# Substitutions in a minibinder against ribosomal protein eL19

The target is large ribosomal subunit protein eL19 from a Euryarchaeota archaeon.

Target sequence: MRADRAKELVAEIYGVGVSRVRIRPNHLGEVEEAMTKDDLRSLVERGAIDILPKRSPSRYRARYLHKQKRKGRRRGFGSRKGTPGARLRPKLAWIFKIRAIRRFLKVLRDEGKITPREYRRIYSLAKGGHVRSKRHVLEIVEEMRR

Starting binder: DEEEEREDKRLELAEIAQDIEEAQSMLREVRADGDGEENREIIEMIETLLSLLKEDYREVAEELRAQ

Co-folded model of the target and the binder:
Amino acid sequence: MRADRAKELVAEIYGVGVSRVRIRPNHLGEVEEAMTKDDLRSLVERGAIDILPKRSPSRYRARYLHKQKRKGRRRGFGSRKGTPGARLRPKLAWIFKIRAIRRFLKVLRDEGKITPREYRRIYSLAKGGHVRSKRHVLEIVEEMRR
Amino acid sequence: DEEEEREDKRLELAEIAQDIEEAQSMLREVRADGDGEENREIIEMIETLLSLLKEDYREVAEELRAQ
């Protein structure tokens, strides 16, 4: 049978698109000698006719998403670990928290409610991340005074 | 005791100066990344932090100078 007809039959037998059926040029004579669907199945099994891999939807999806991202239509995609904004926002929140705690310590020192030595100790603890809140400062002061 | 307080203030100044340098580095990094809405918000946060740190630095420096 003709090669174009053989392609159509193979596509029908295997339930694939005709564009995925390839007849190897060095086996074209064998394909043209085929008379039955079983002959065609044998040729596919022997590698004279290839069934190409289905084109991956993820490749199309990846190209589509890349194009949309370049146009700015897929913005606001959650926090991204690689961007400066994503890396810095938690760090900034931490620094603001530490500054709030240290300002509170200054108020306590200036009002005479803690000594300068207590101030320095807790100031260092806050830098090391051992102070959770302004309330925790008061707990630490109580512990130091025992 | 007076000497200890002066040393504590010198250490505090050094730590504030380090925090200022770090904040300035972060500001440069975000500005280099672009001017998207998220980056603009981050820039404002860093500029606010720098203002607070510089005020803190000035206060401690004045305390040390007054001693």
């Amino acid at each position: 049978m003709r090669a174009d007809r053989a392609k159509e039959l193979v596509a029908e037998i295997y339930g694939v698109g005709v564009s995925r059926v390839r007849i190897r040029p060095n086996h074209l004579g064998e394909v043209e000698e085929a008379m039955t669907k079983d002959d065609l199945r044998s040729l596919v099994e022997r590698g004279a006719i290839d069934i190409l891999p289905k084109r991956s939807p993820s490749r199309y999806r990846a190209r589509y998403l890349h194009k949309q991202k370049r146009k700015g239509r897929r913005r606001g995609f959650g926090s991204r670990k690689g961007t400066p904004g994503a890396r810095l926002r938690p760090k900034l929140a931490w620094i603001f928290k530490i500054r709030a705690i240290r300002r509170f310590l200054k108020v306590l020192r200036d009002e005479g409610k803690i000594t300068p030595r207590e101030y320095r100790r807790i100031y260092s603890l806050a830098k090391g991340g051992h102070v959770r809140s302004k309330r925790h400062v008061l707990e630490i002061v109580e512990e130091m005074r025992r | 005791d007076e000497e200890e307080e002066r040393e504590d203030k010198r250490l505090e100044l050094a730590e504030i100066a380090q925090d200022i340098e770090e904040a300035q580095s972060m500001l440069r990094e975000v500005r280099a990344d672009g001017d998207g809405e998220e980056n603009r918000e981050i820039i404002e946060m860093i500029e606010t932090l720098l203002s607070l740190l510089k005020e803190d630095y000035r206060e401690v420096a004045e305390e040390l100078r007054a001693q």

All structures and outcomes here are model predictions, untested by experiment.

## p.Glu12Gln

With p.Glu12Gln, the binder likely ranks alongside the incumbent, the best design so far and here the starting one. In binder helix 1, Glu12 forms a salt bridge with target Lys106, hydrogen-bonds to Tyr119 and packs against Tyr123. Glutamine keeps only the packing, suggesting that the charge is dispensable. The incumbent stays.

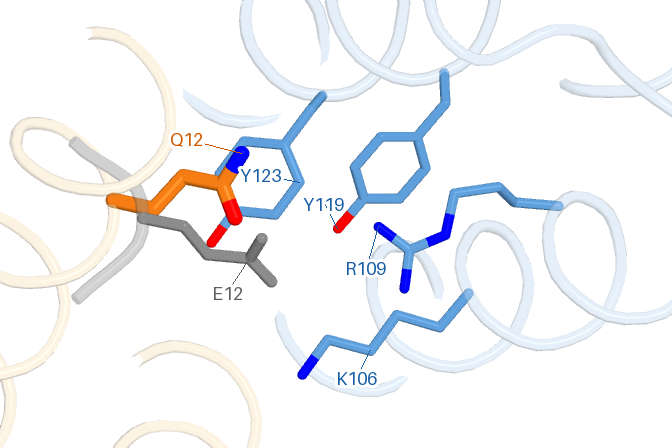
p.Glu12Gln near Lys106, Tyr119 and Tyr123, with the old side chain gray, the new one orange and target residues blue. In every panel, a dashed line is a polar contact in that particular model; the text follows the consensus of the predictions, so the two can differ.

## p.Glu5Asp and p.Leu49Phe

Against the incumbent, this mutant is predicted to bind far more weakly. Glu5 rests on target Pro116, while Leu49 in binder helix 2 lies against target Ile95 and Phe96. The mutant has no reliable pose, so neither the shorter acid nor the larger ring can be singled out.

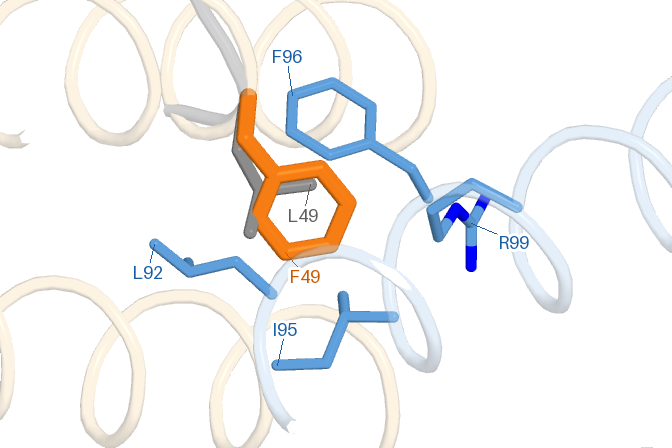
p.Leu49Phe overlaid on the incumbent's pose, near target Ile95 and Phe96.

## p.Glu5Phe and p.Asp56Ser

Together, these substitutions greatly weaken predicted binding. Serine cannot reproduce the salt bridges from Asp56 in helix 2 to target Arg99 and Arg103, and phenylalanine replaces an acid beside target Pro116. Either could matter, but the model finds no convincing placement to inspect.

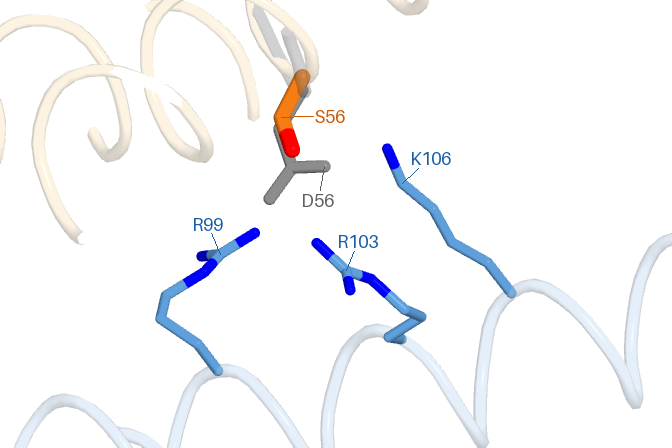
p.Asp56Ser overlaid on the incumbent's pose, near target Arg99 and Arg103.

## p.Glu22Ile and p.Ile42Lys

The computed verdict on this pair is a severely impaired binder. Glu22 in helix 1 pairs with target Lys91, and Ile42 in helix 2 nestles against target Gly85, Arg89 and Leu92. Removing an acid and adding a positive charge near arginine are both plausible liabilities, though the mutant's pose is too uncertain to confirm either.

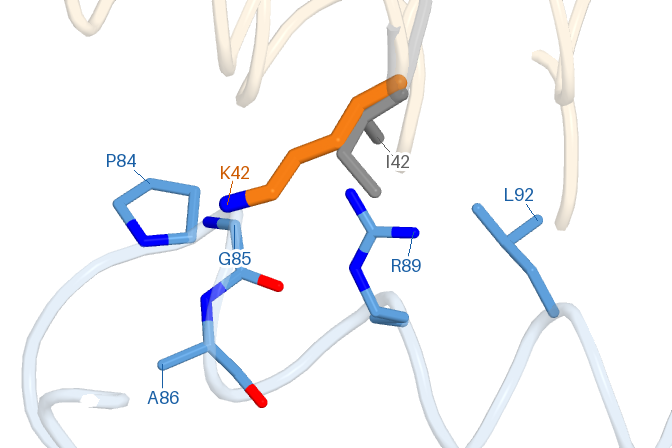
p.Ile42Lys overlaid on the incumbent's pose, near target Gly85, Arg89 and Leu92.

## p.Glu12Arg

This mutant is expected to bind the target less strongly than the incumbent. No dependable pose emerges. Since neutral glutamine is tolerated, arginine's length or positive charge near target Lys106 seems a likelier problem than the lost salt bridge.

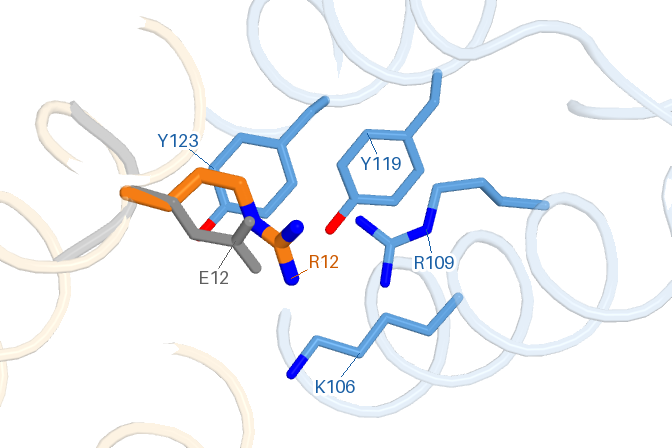
p.Glu12Arg overlaid on the incumbent's pose, near target Lys106 and Arg109.

## p.Glu12Trp

With p.Glu12Trp, the binder likely ranks far below the incumbent. Its placement is again unresolved. The bulky indole may not fit where glutamate or glutamine lies against target Tyr123.

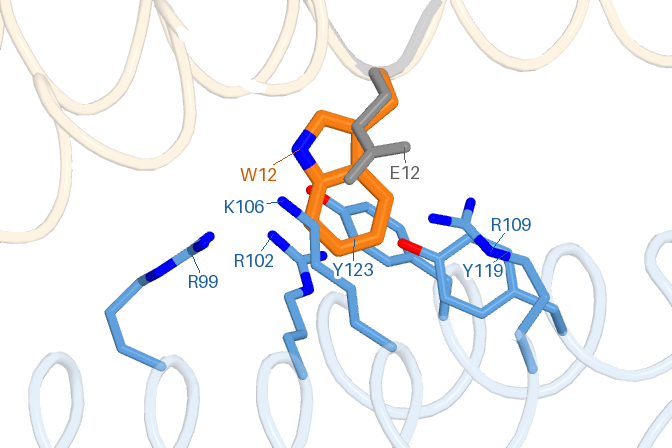
p.Glu12Trp overlaid on the incumbent's pose, near target Lys106, Tyr119 and Tyr123.

## p.Glu38Arg and p.Leu52Gly

Compared with the incumbent, predicted binding is far stronger, and both substitutions are carried forward. In helix 2, Glu38 only grazes target Gly85 and Ala86, and arginine merely brushes Thr83. Leu52 packs against target Phe96, whereas glycine makes a backbone hydrogen bond to Arg99.

Elsewhere, binder Glu59 gains a salt bridge to target Arg103, while binder Met45, Thr48 and Leu53 lose packing against Leu92, Phe96 and Arg99, respectively. Removing the leucine side chain may let the helix settle differently, but neither substitution is tested alone.

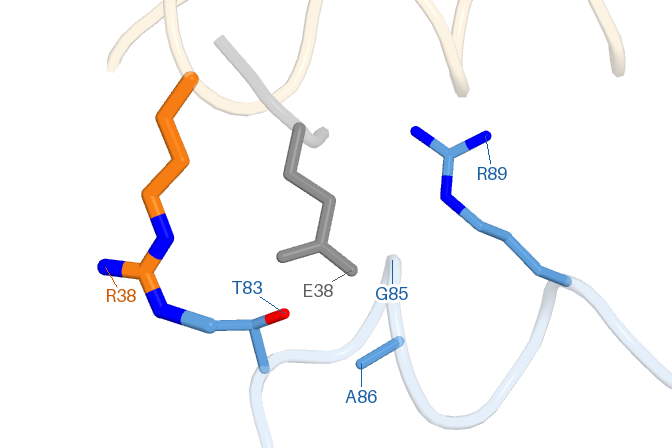
p.Glu38Arg near target Thr83, Gly85 and Ala86.

## p.Asn39Gln

This substitution weakens predicted binding and is dropped. Neither amide holds a lasting contact with the target from this helix 2 position, so the contacts leave the result unexplained.

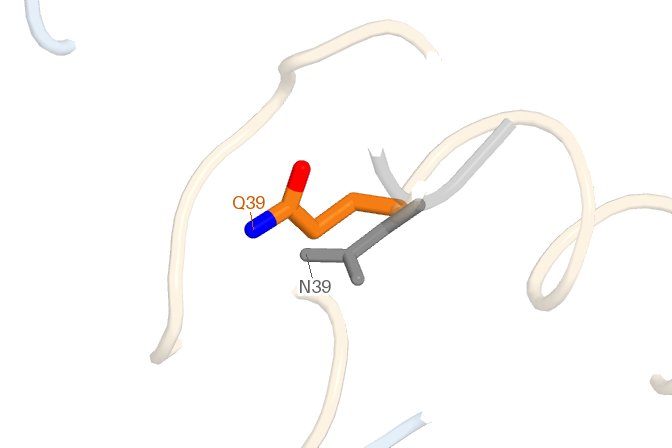
p.Asn39Gln, with the old binder overlaid on the new pose and no target residue close enough to draw.

## p.Asp8His

The modelled verdict is an improved binder, which becomes the incumbent. Asp8 in helix 1 packs against target Arg120 and forms a salt bridge with it. Histidine gives up the bridge but lies against Tyr119, Arg120 and Tyr123, an aromatic patch that plausibly suits a flat ring. Binder Glu12 also gains packing with target Tyr119, as do Asp19 and Glu22 with target Ile95.

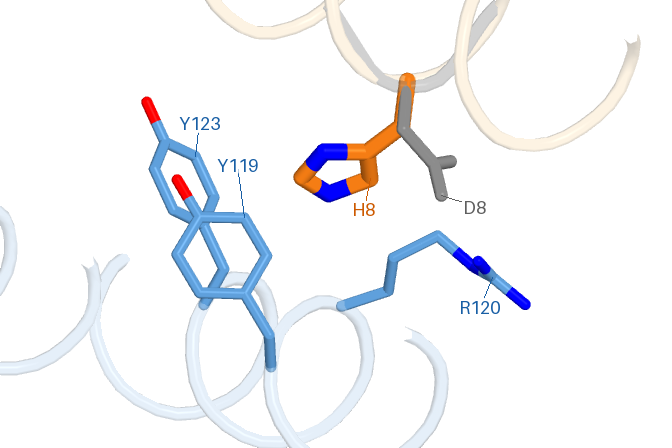
p.Asp8His near target Tyr119, Arg120 and Tyr123, with the old binder overlaid on the new pose.

## p.Glu41Tyr

This mutant is expected to bind about as strongly as the incumbent, which stays. Glu41 in helix 2 forms a salt bridge with target Arg89, which tyrosine only skims. Binder Asp19 loses its bridge to target Lys127, while binder Glu29 gains packing against Leu88. These changes may balance, or the bridges may contribute little.

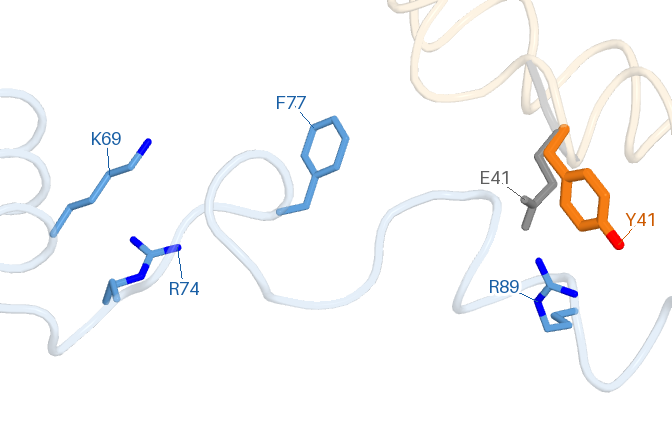
p.Glu41Tyr near target Arg89.

## p.Glu12Arg in the His8 background

With p.Glu12Arg, the binder likely ranks below the incumbent. Arginine keeps glutamate's hydrogen bond to target Tyr119 and its packing against Tyr119 and Tyr123, but brings a positive charge close to target Arg109. Binder Glu22 and Asp56 also lose packing against Ile95 and Arg99, respectively. Repulsion is a reasonable explanation for both arginine mutants.

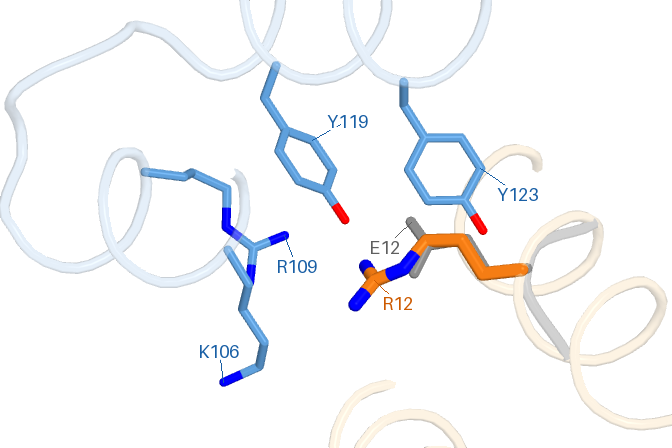
p.Glu12Arg near target Arg109, Tyr119 and Tyr123, with the old binder overlaid on the new pose.

## p.Glu5Gln and p.Asp33Val

Relative to the incumbent, computed binding is weaker. Both helix 1 positions keep their partners: residue 5 grazes target Pro116 and Arg120, and residue 33 packs against Pro84. Binder Asp56 loses packing against target Arg99. Removing two acids may reduce attraction to this basic target, although their separate effects are unknown.

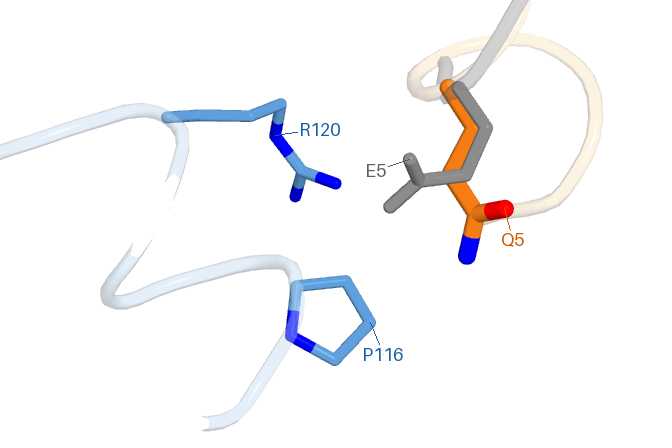
p.Glu5Gln near target Pro116 and Arg120.

## p.Glu63Asp

This substitution leaves predicted binding essentially as it is and is not retained. Glu63 in helix 2 reaches target Arg109, whereas the shorter aspartate has no stable partner. That salt bridge appears dispensable, at least while the charge remains.

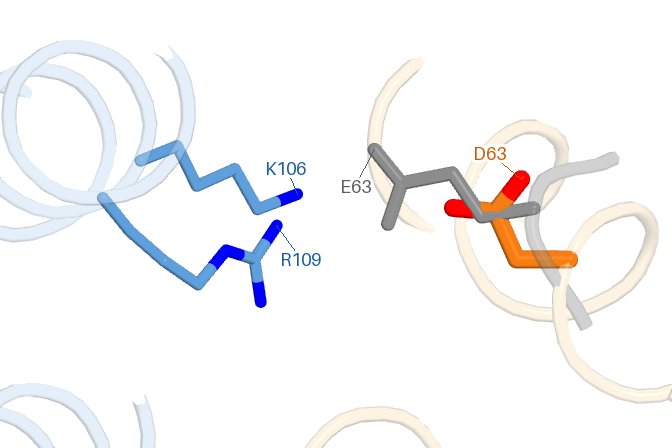
p.Glu63Asp near target Lys106 and Arg109.

## p.Leu49Phe and p.Leu53Phe

The predicted verdict is an impaired binder. In helix 2, Phe49 packs against target Leu92 and Phe96, where leucine meets Ile95 and Phe96. Phe53 turns a glancing contact with target Ile95 and Arg99 into packing. However, Asp19 and Glu22 in binder helix 1 lose their packing against Ile95, so the rings may gain local contact at the other helix's expense.

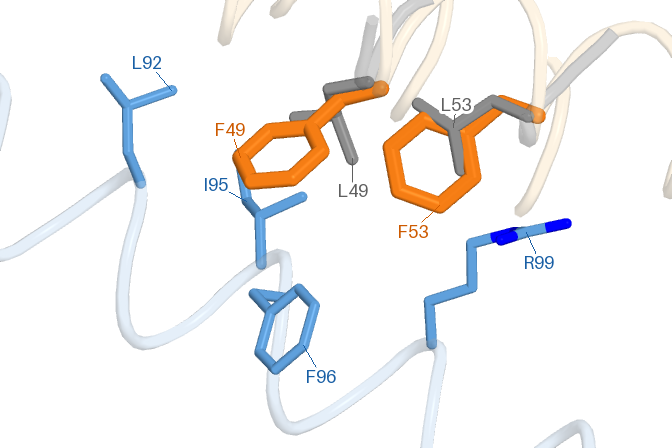
p.Leu49Phe and p.Leu53Phe near target Leu92, Ile95, Phe96 and Arg99.

## p.Glu15Asp

This mutant is expected to bind more strongly than the incumbent and replaces it. Glu15 in helix 1 forms a salt bridge with target Arg102 and packs against Lys127. Aspartate keeps both, adding a bridge to Lys127 and a hydrogen bond to Tyr123. The shorter chain seems to place its carboxylate better, outweighing the loss of binder Asp19's bridge to Lys127 and Asp56's packing against Arg99.

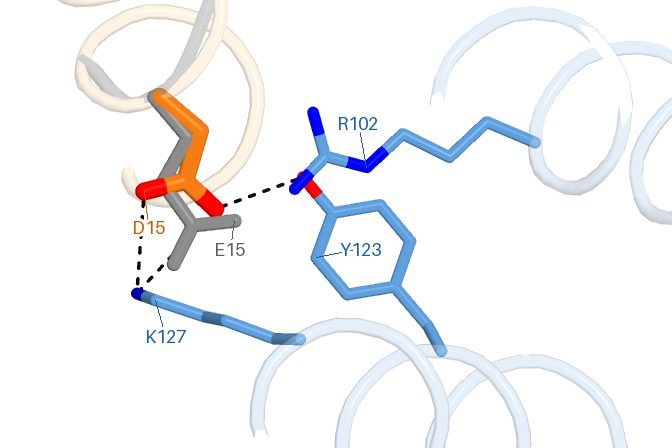
p.Glu15Asp near target Arg102, Tyr123 and Lys127, with the old binder overlaid on the new pose.

## p.Asp19Asn

With p.Asp19Asn, the binder likely ranks alongside the incumbent, which stays. The similarly shaped amide preserves packing from helix 1 against target Ile95 but loses the salt bridge to Arg102. Binder Asp15 may already satisfy that arginine.

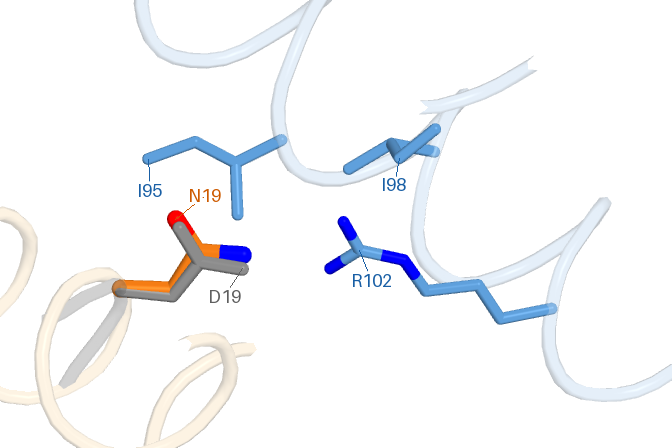
p.Asp19Asn near target Ile95 and Arg102, with the old binder overlaid on the new pose.

## p.Glu21Ala

Set against the incumbent, predicted binding is about equivalent. Neither side chain at this helix 1 position consistently touches the target, which fits the outcome. Glu21 is kept.

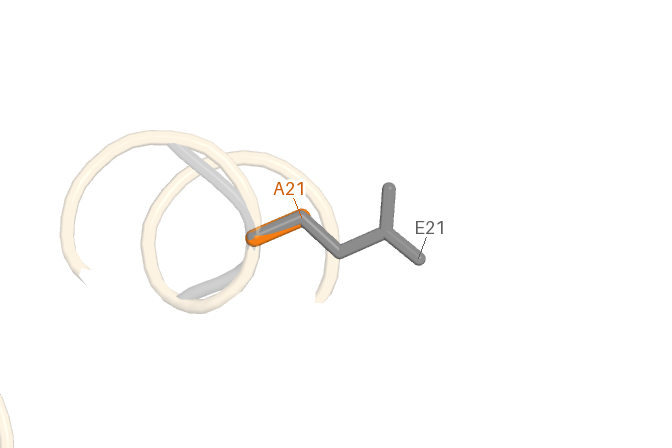
p.Glu21Ala, with the old binder overlaid on the new pose and no target residue close enough to draw.

## p.His8Gly and p.Leu53Val

These substitutions sharply weaken predicted binding. Glycine removes the ring lying against target Tyr119, Arg120 and Tyr123, while valine shortens a residue that only brushes Ile95 and Arg99. Both also favor helices less than the residues they replace. The mutant cannot be placed reliably, and the two effects cannot be separated.

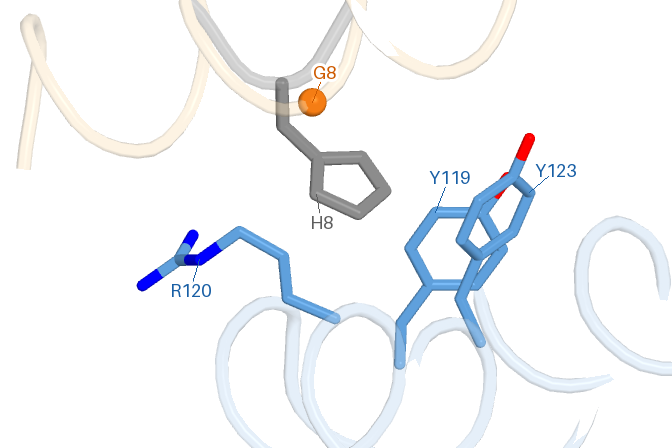
p.His8Gly overlaid on the incumbent's pose, near target Tyr119, Arg120 and Tyr123.

## The resulting design and the target's preferences

The best design carries p.Asp8His, p.Glu15Asp, p.Glu38Arg and p.Leu52Gly. It is predicted to bind far better than the starting binder, with a confidently modelled interface.

Final binder: DEEEEREHKRLELADIAQDIEEAQSMLREVRADGDGERNREIIEMIETLLSGLKEDYREVAEELRAQ

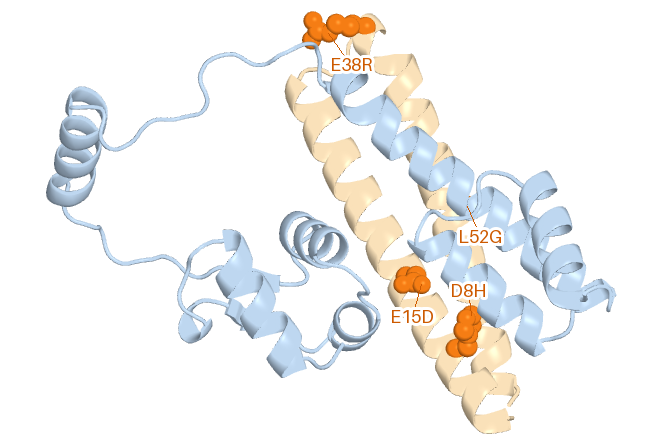
The final complex, with the target pale blue, the binder pale orange and the substituted side chains as orange spheres.

The predictions favor a hydrophobic patch bordered by acids. Binder Met26, Ile42, Met45, Ile46 and Leu49 cover target Leu88, Leu92, Ile95 and Phe96. In helix 1, the favored choices are a histidine ring at 8 against the target's tyrosines, a short acid at 15 between Arg102 and Lys127, and a modest polar side chain at 12. In helix 2, Gly52 is favored together with Arg38, while Asp56 and Glu59 meet target Arg99, Arg103 and Lys106.

Individual salt bridges from binder positions 12, 19, 41 and 63 appear expendable. The predictions disfavor arginine or tryptophan at 12 and glutamine at 39. They also caution, from paired substitutions only, against phenylalanine at 49 and 53, lysine at 42, glycine at 8, and removing the acids at 5, 22, 33 or 56.